User: The target is the tetratricopeptide TPR_2 repeat protein from Hyphomicrobiales.

Target sequence: MSDPKEAIKLRVTDDLINFGEVPPEVNEILQRGVALYRHDSEGADKAFREALMLDPEALPTYLCLYKIHTYQGNLDEALAIATAGLMEAARQAGLDPDWRVWKTDQISSDVNSAGHFALYTLKALAFIHLRRDENAISRTYLAKIDELGAMEKVGGSVIAALAAGVD

Starting minibinder: SEEEEERERALNILRLIIKSAGIKVSEDELEFYIDALLEFHSYSEVISILMELYALVKFGDFPGRNFFSLEEKEERAEKFFEEKIKKKK

Computed backbone of the complex, before any changes:
């Protein structure tokens, strides 16, 4: 293994995404999955699932997985993964498992926090449900994001416009 | 008319998607894409296509970082539209 100075230099050139504080073994697998993302979605999925098996508490892994399945139109799988990620994020953030009772002052504004991950995942679920032709459910997620003051923070306004478009 | 309202709504959604991705596309190009889609698809199908486009351009977006360059996002979006315009039902 190279010394810390060489590791810093290599990290600047090798890491594609800053996943925050994840174990180094998990980060290595996630970066490999991200590198495959453009060309080999099956390989990326396999890598991200390896990361999930190694550390089911690493929130970025859920995000990686539900993004590739959402893109591929595997909406049942995307829903399952996003739901599991939301529950784990809520647990880490000390939030009630029922997102409908969350309040703004309970959720950290830090982009690397479990609370932010939870908000981002609510937005993902809104989109997943919309893609599934479940507009009423999608709107409940969007209304909650708006109530929490997070629409701009997680980019929910485009999804709200899409939802209005199908009405 | 209802048809004009639907066209404008689809166009506004496309503008929002493109803006959210940081892509620079002329208004004339956006109108061309919407009009071409509506020639081959129903309004509801166009909205579904716009959902697919959103997923496509956000594929590489992660909290704190965009994985794909703007050029790559533009290329993927252009290819997507070309395929959808050609796939007349």
């Amino acid at each position: 293994m190279s010394d810390p100075k060489e590791a810093i230099k290599l990290r600047v050139t090798d890491d594609l995404i800053n996943f925050g504080e994840v174990p180094p073994e998990v980060n290595e697998i996630l970066q490999r999955g991200v590198a495959l993302y453009r060309h080999d979605s099956e390989g990326a999925d396999k890598a991200f699932r390896e990361a999930l098996m190694l550390d089911p508490e690493a929130l970025p892994t859920y995000l990686c997985l539900y993004k590739i399945h959402t893109y591929q139109g595997n909406l049942d799988e995307a829903l399952a993964i996003a739901t599991a990620g939301l529950m784990e994020a809520a647990r880490q953030a000390g939030l009630d498992p029922d997102w409908r009772v969350w309040k703004t002052d309970q959720i950290s504004s830090d982009v690397n926090s479990a609370g932010h991950f939870a908000l981002y995942t609510l937005k993902a679920l809104a989109f997943i449900h919309l893609r599934r032709d479940e507009n009423a459910i999608s709107r409940t997620y969007l209304a909650k994001i708006d109530e929490l003051g997070a629409m701009e923070k997680v980019g929910g306004s485009v999804i709200a416009a899409l939802a209005a478009g199908v009405d | 008319s209802e048809e004009e309202e639907e066209r404008e709504r689809a166009l506004n959604i496309l503008r929002l998607i493109i803006k959210s991705a940081g892509i620079k596309v002329s208004e004339d190009e956006l109108e061309f894409y919407i009009d071409a889609l509506l020639e081959f698809h129903s309004y509801s199908e166009v909205i579904s296509i716009l959902m697919e486009l959103y997923a496509l351009v956000k594929f590489g977006d992660f909290p704190g970082r965009n994985f794909f360059s703007l050029e790559e996002k533009e290329e993927r979006a252009e290819k997507f539209f070309e395929e959808k315009i050609k796939k007349k039902k």

All structures and binding effects here, however believable, are computed rather than measured.

What do the binder edits E52Y, D61N, P63L and R65W do?

Reply: The design ranks worse, so the start remains the incumbent. Binder R65 hydrogen-bonds to the backbone of target D15 and L16, whereas W65 finds no lasting partner. N61 loses a backbone bond to target K67, and the new leucine lies against target Y37. The lost hydrogen bonds may matter, but no edit is isolated.

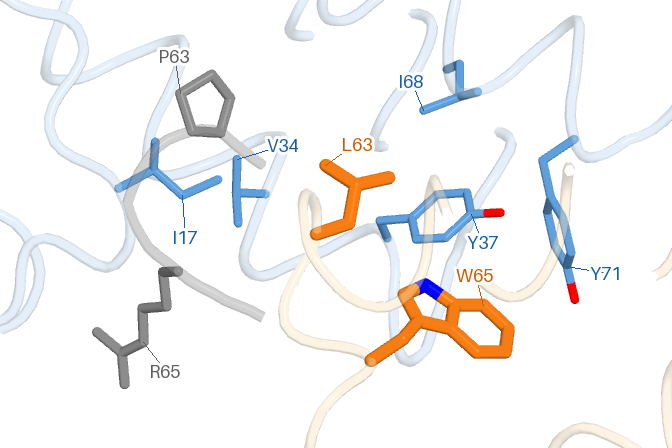
R65W and P63L near target I17, V34 and Y37, with the old binder overlaid on the new pose, old side chains gray, new ones orange and target residues blue. Dashes in these pictures mark polar contacts in a single prediction; the description keeps to bonds found in a majority of the models.

User: What about L56P, P63L, F67K and F68E?

Reply: They are predicted to be very harmful. Binder F67 rests against target L16, V34 and R38, and F68 against R38; their charged replacements give up these contacts, and the binder shifts. Proline may also strain helix 3.

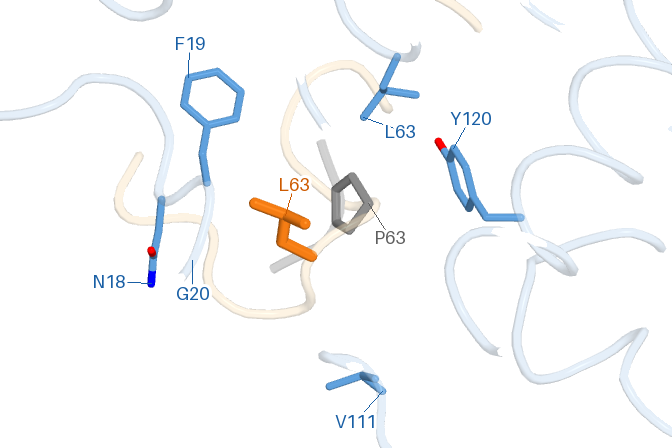
P63L beside target N18, F19, L63 and Y120.

User: And M51D alone?

Reply: It ranks far worse. M51, on binder helix 3, nestles among target F127, L130, R131 and L162. Aspartate forms a salt bridge with R131 but loses both leucines, suggesting that a charge pair cannot replace nonpolar reach here.

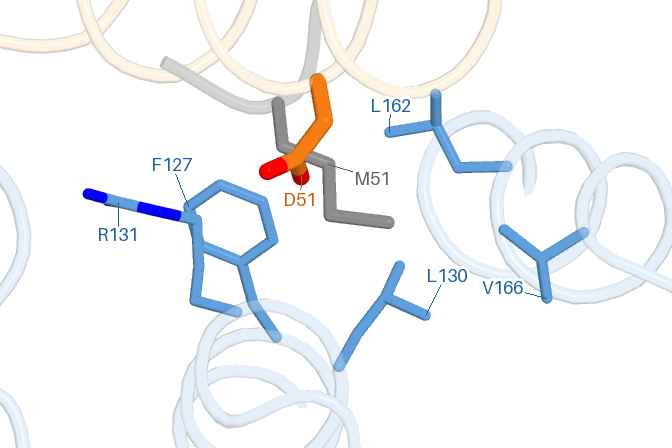
M51D among target F127, L130, R131 and L162.

User: How do R9Q, Y54K, L56F and F62H fare?

Reply: Much worse, and the binder cannot be placed reliably. In the incumbent, Y54 covers target F127, V158, I159 and L162, while F62 fills a site including target I17, F19 and C64. More polar replacements plausibly suit these greasy surfaces poorly.

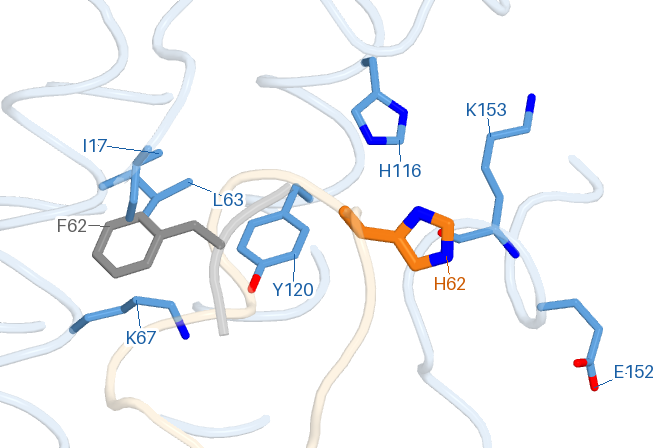
F62H overlaid on the earlier pose, near target I17, L63 and K67.

User: What happens with Y43R, L50E, Y54K and F62L?

Reply: This design also ranks far worse, with no dependable binding geometry. It removes the binder's rings at 54 and 62, plus Y43, which hydrogen-bonds to the backbone of target G165. Y54K recurs, making it a suspect, though never on its own.

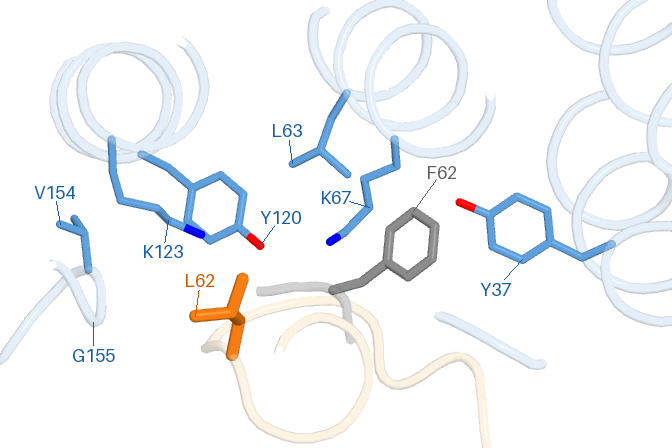
F62L overlaid on the earlier pose, near target L63, K67 and Y120.

User: What does M51R do?

Reply: It is predicted to be harmful, though less so than aspartate. Arginine still reaches target L130 and L162 and hydrogen-bonds to their backbones, but loses F127 and R131. Its long stem may partly imitate methionine.

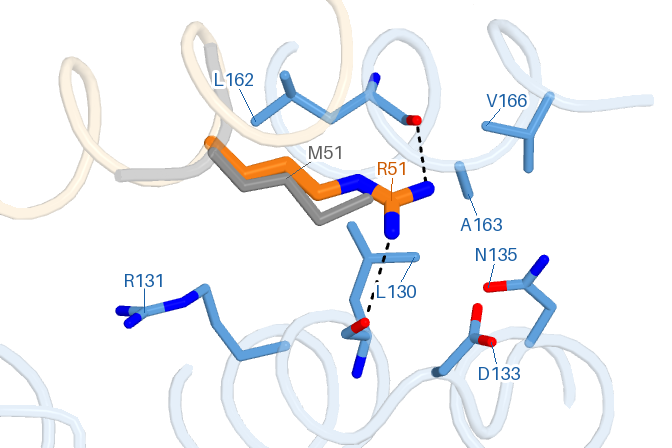
M51R near target L130, R131 and L162.

User: And F59E?

Reply: This ranks better and becomes the incumbent. F59, on binder helix 3, lies against target Y37, I68 and Y71. Glutamate gives up I68, stays against both tyrosines and adds a hydrogen bond to Y37. The tyrosine's hydroxyl probably makes this spot hospitable to a polar acceptor.

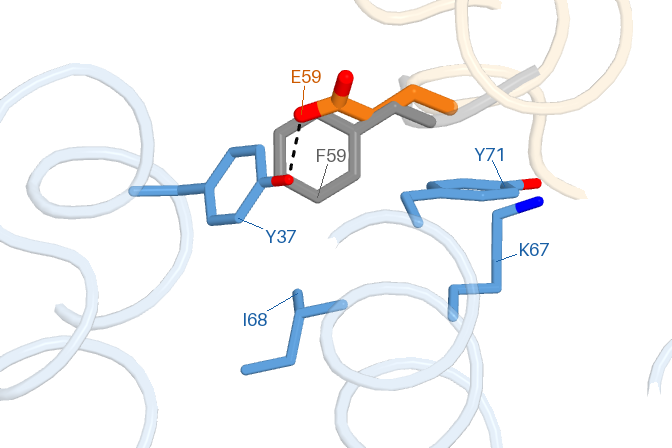
F59E with target Y37, K67, I68 and Y71.

User: With E59 in place, what about I13F, L16K, D61N and P63L?

Reply: The result is far worse. F13, on binder helix 1, keeps target A161 and L162 and adds G165, while binder I47 loses G165 and Y54 loses L162. The larger ring may crowd helix 3. N61 retains its backbone bond to target K67 but not to Y120.

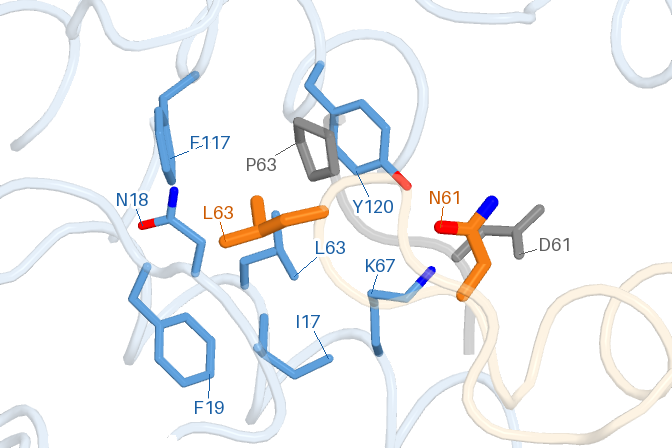
P63L and D61N near target I17, F19, K67 and Y120.

User: How does M51P compare?

Reply: It ranks far below the incumbent, and no trustworthy pose emerges. Proline lacks methionine's reach toward target L130 and L162, and probably distorts helix 3 because it cannot donate a backbone hydrogen bond.

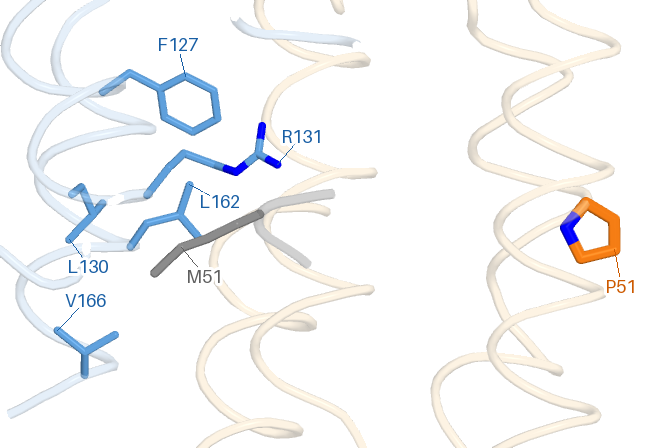
M51P overlaid on the earlier pose, near target F127, L130 and L162.

User: What of R9L, L16D, I47P and F67K?

Reply: Together they are predicted to be very harmful. The new lysine loses F67's contacts with target I17, V34 and R38. The binder moves, breaking hydrogen bonds from its Y43 to target G165 and its D61 to target K67. Both the lost ring and another helix 3 proline could contribute.

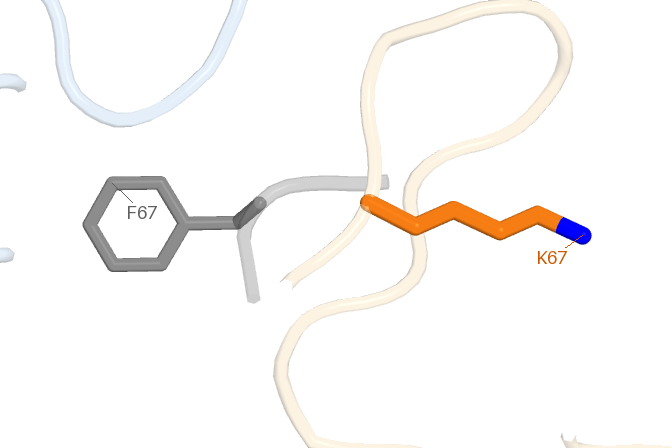
F67K, with the old binder overlaid on the new pose.

User: And S44K, S48Y, F62W and P63L?

Reply: The set is predicted to be helpful, and all four join E59 in the new incumbent. Binder S48 has no stable partner, but Y48 hydrogen-bonds to target D133 and leans on V166; K44 only grazes them. In the loop, W62 keeps target C64 and reaches I17, V34, F48, K67 and I68, while the new leucine covers target F19, which position 62 vacates. Fuller coverage plausibly helps, though no single edit can be credited.

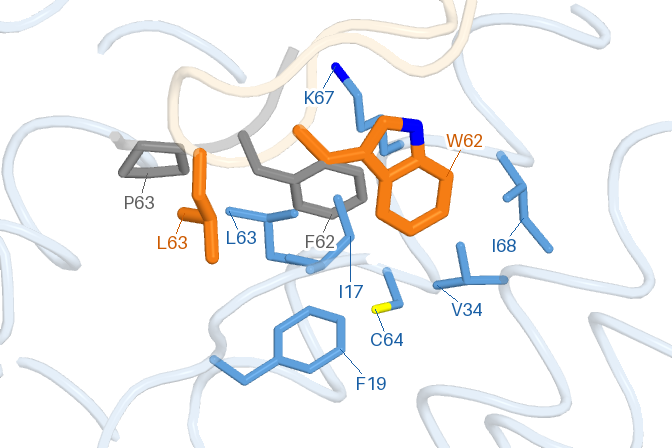
F62W and P63L among target I17, F19, V34, C64 and I68.

User: From there, what do I13W, E59F, W62I and E72Y do?

Reply: They rank far worse. Binder I62 loses tryptophan's reach to target V34 and F48, F59 drops the hydrogen bond to target Y37, and Y72, on helix 4, trades a salt bridge with target R38 for simple contact. These losses may add up.

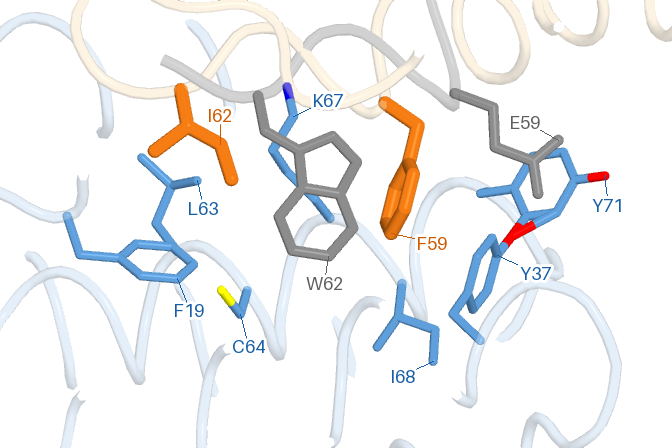
W62I and E59F near target F19, Y37, K67 and Y71.

User: How about S20E, E59F, W62K and F68I?

Reply: The design falls far behind the incumbent. The binder repositions: K62 leaves tryptophan's site and merely brushes target E152, F59 moves to target G155 and V158, and I68 loses target R38. A charge probably fits poorly in the largely nonpolar site around position 62.

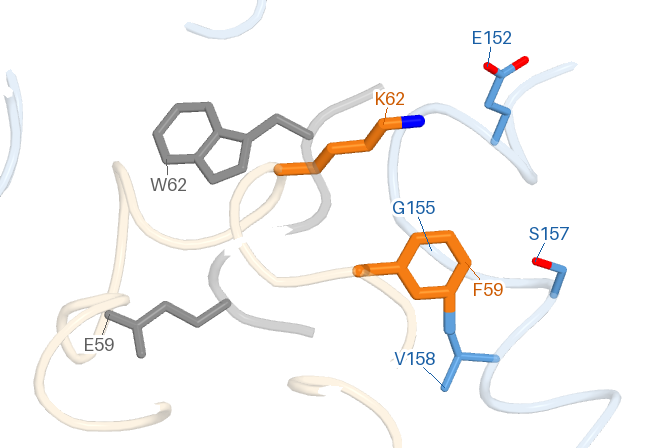
W62K and E59F near target E152, G155 and V158, with the old binder overlaid on the new pose.

User: What comes of I13V, L16Q, R65K and F67M?

Reply: They are predicted to be harmless, ranking about level, so the incumbent stays. Binder V13 retains target A161 and L162, K65 keeps target I17 and adds a salt bridge to D15, and M67 exchanges target V34 for Y37 and R38. Similar chemistry seems tolerated at these three positions.

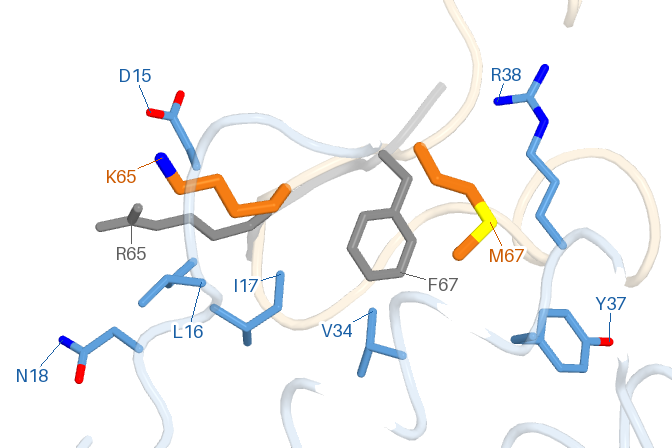
R65K and F67M near target D15, I17, Y37 and R38.

User: And I13K, I47Y, M51H and Y54G?

Reply: This ranks far worse, leaving the binder's placement uncertain. All four original residues meet the target's hydrophobic stretch from V158 to V166. Adding polarity, changing bulk and deleting a ring likely spoil that fit.

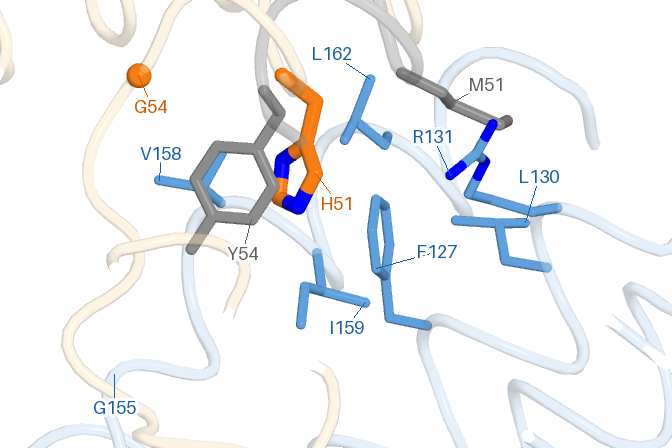
M51H and Y54G overlaid on the earlier pose, near target F127, V158 and L162.

User: What about Y48R, K58S, E59F and W62F?

Reply: The ranking is essentially unchanged, and the incumbent stands. Binder R48 forms a salt bridge with target D133, S58 keeps a backbone bond to target K67, and F62 settles against target F19, P60 and L63. F59 loses the hydrogen bond to target Y37 but adds K67 and I68. Gains may offset losses, though the contacts do not settle this.

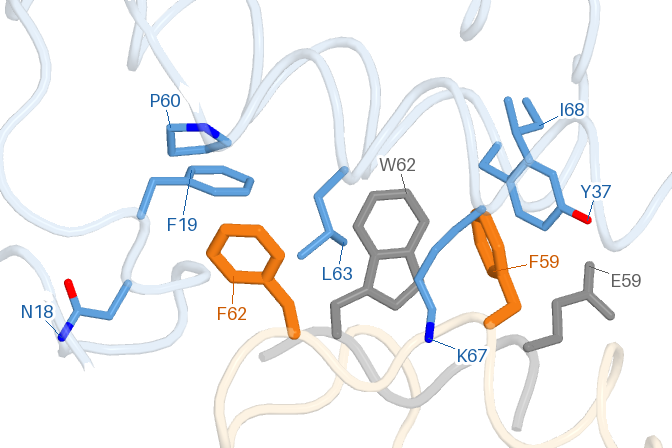
W62F and E59F near target F19, Y37, P60 and L63.

User: How do I13V, L50A, A55R and E72D fare?

Reply: They rank worse. Binder D72 loses the salt bridge to target R38, perhaps because aspartate is too short. R55 gains a hydrogen bond to the backbone of target Y71 but loses alanine's contact with F127, and binder Y43 loses its bond to target G165. Contacts at 13 and 50 hardly change.

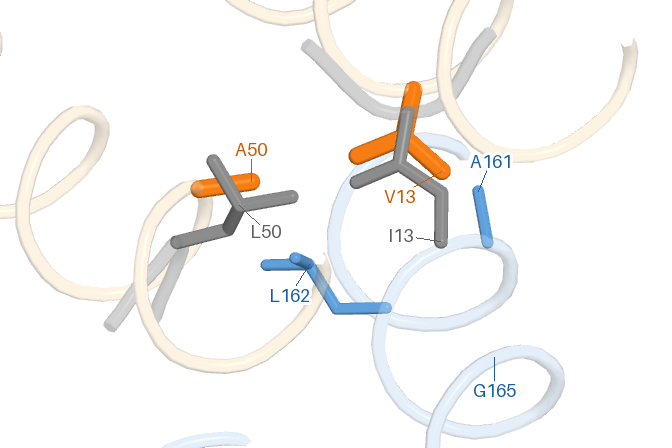
I13V and L50A near target A161, L162 and G165.

User: Which design is best overall, and what does this target want?

Reply: The incumbent, carrying S44K, S48Y, F59E, F62W and P63L, ranks above the start and has a confidently predicted interface.

Final sequence: SEEEEERERALNILRLIIKSAGIKVSEDELEFYIDALLEFHSYKEVIYILMELYALVKEGDWLGRNFFSLEEKEERAEKFFEEKIKKKK

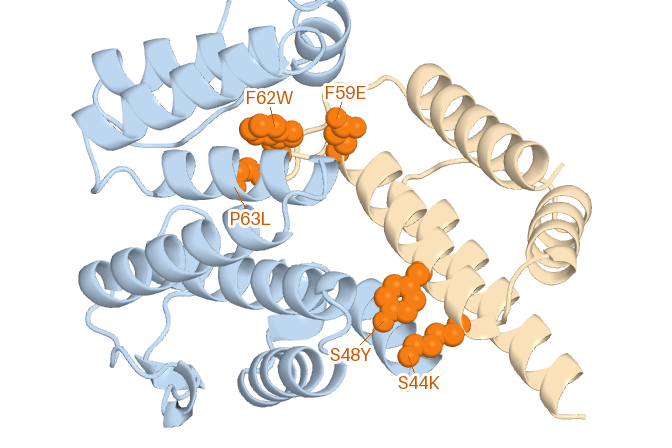
The final complex, with the target pale blue, the binder pale orange and side chains changed from the start as orange spheres.

The predictions favor an intact helix 3 with a hydrophobic face. Binder I47, M51 and Y54, supported by I13 on helix 1, cover target F127, L130 and the stretch from V158 to V166. The evidence is clearest at 51, where methionine outranks aspartate, arginine and proline. In the binder's loop, they favor an aromatic at 62 and nonpolar bulk at 67 and 68, although this rests on combined edits.

Polar groups are favored where they have partners: binder E59 with target Y37, the only isolated gain; Y43 with the backbone of target G165; tyrosine or arginine at 48 with target D133; and E72 with target R38. The predictions argue against proline in helix 3, charge at 51 and, less certainly, lysine at 54, 62 or 67.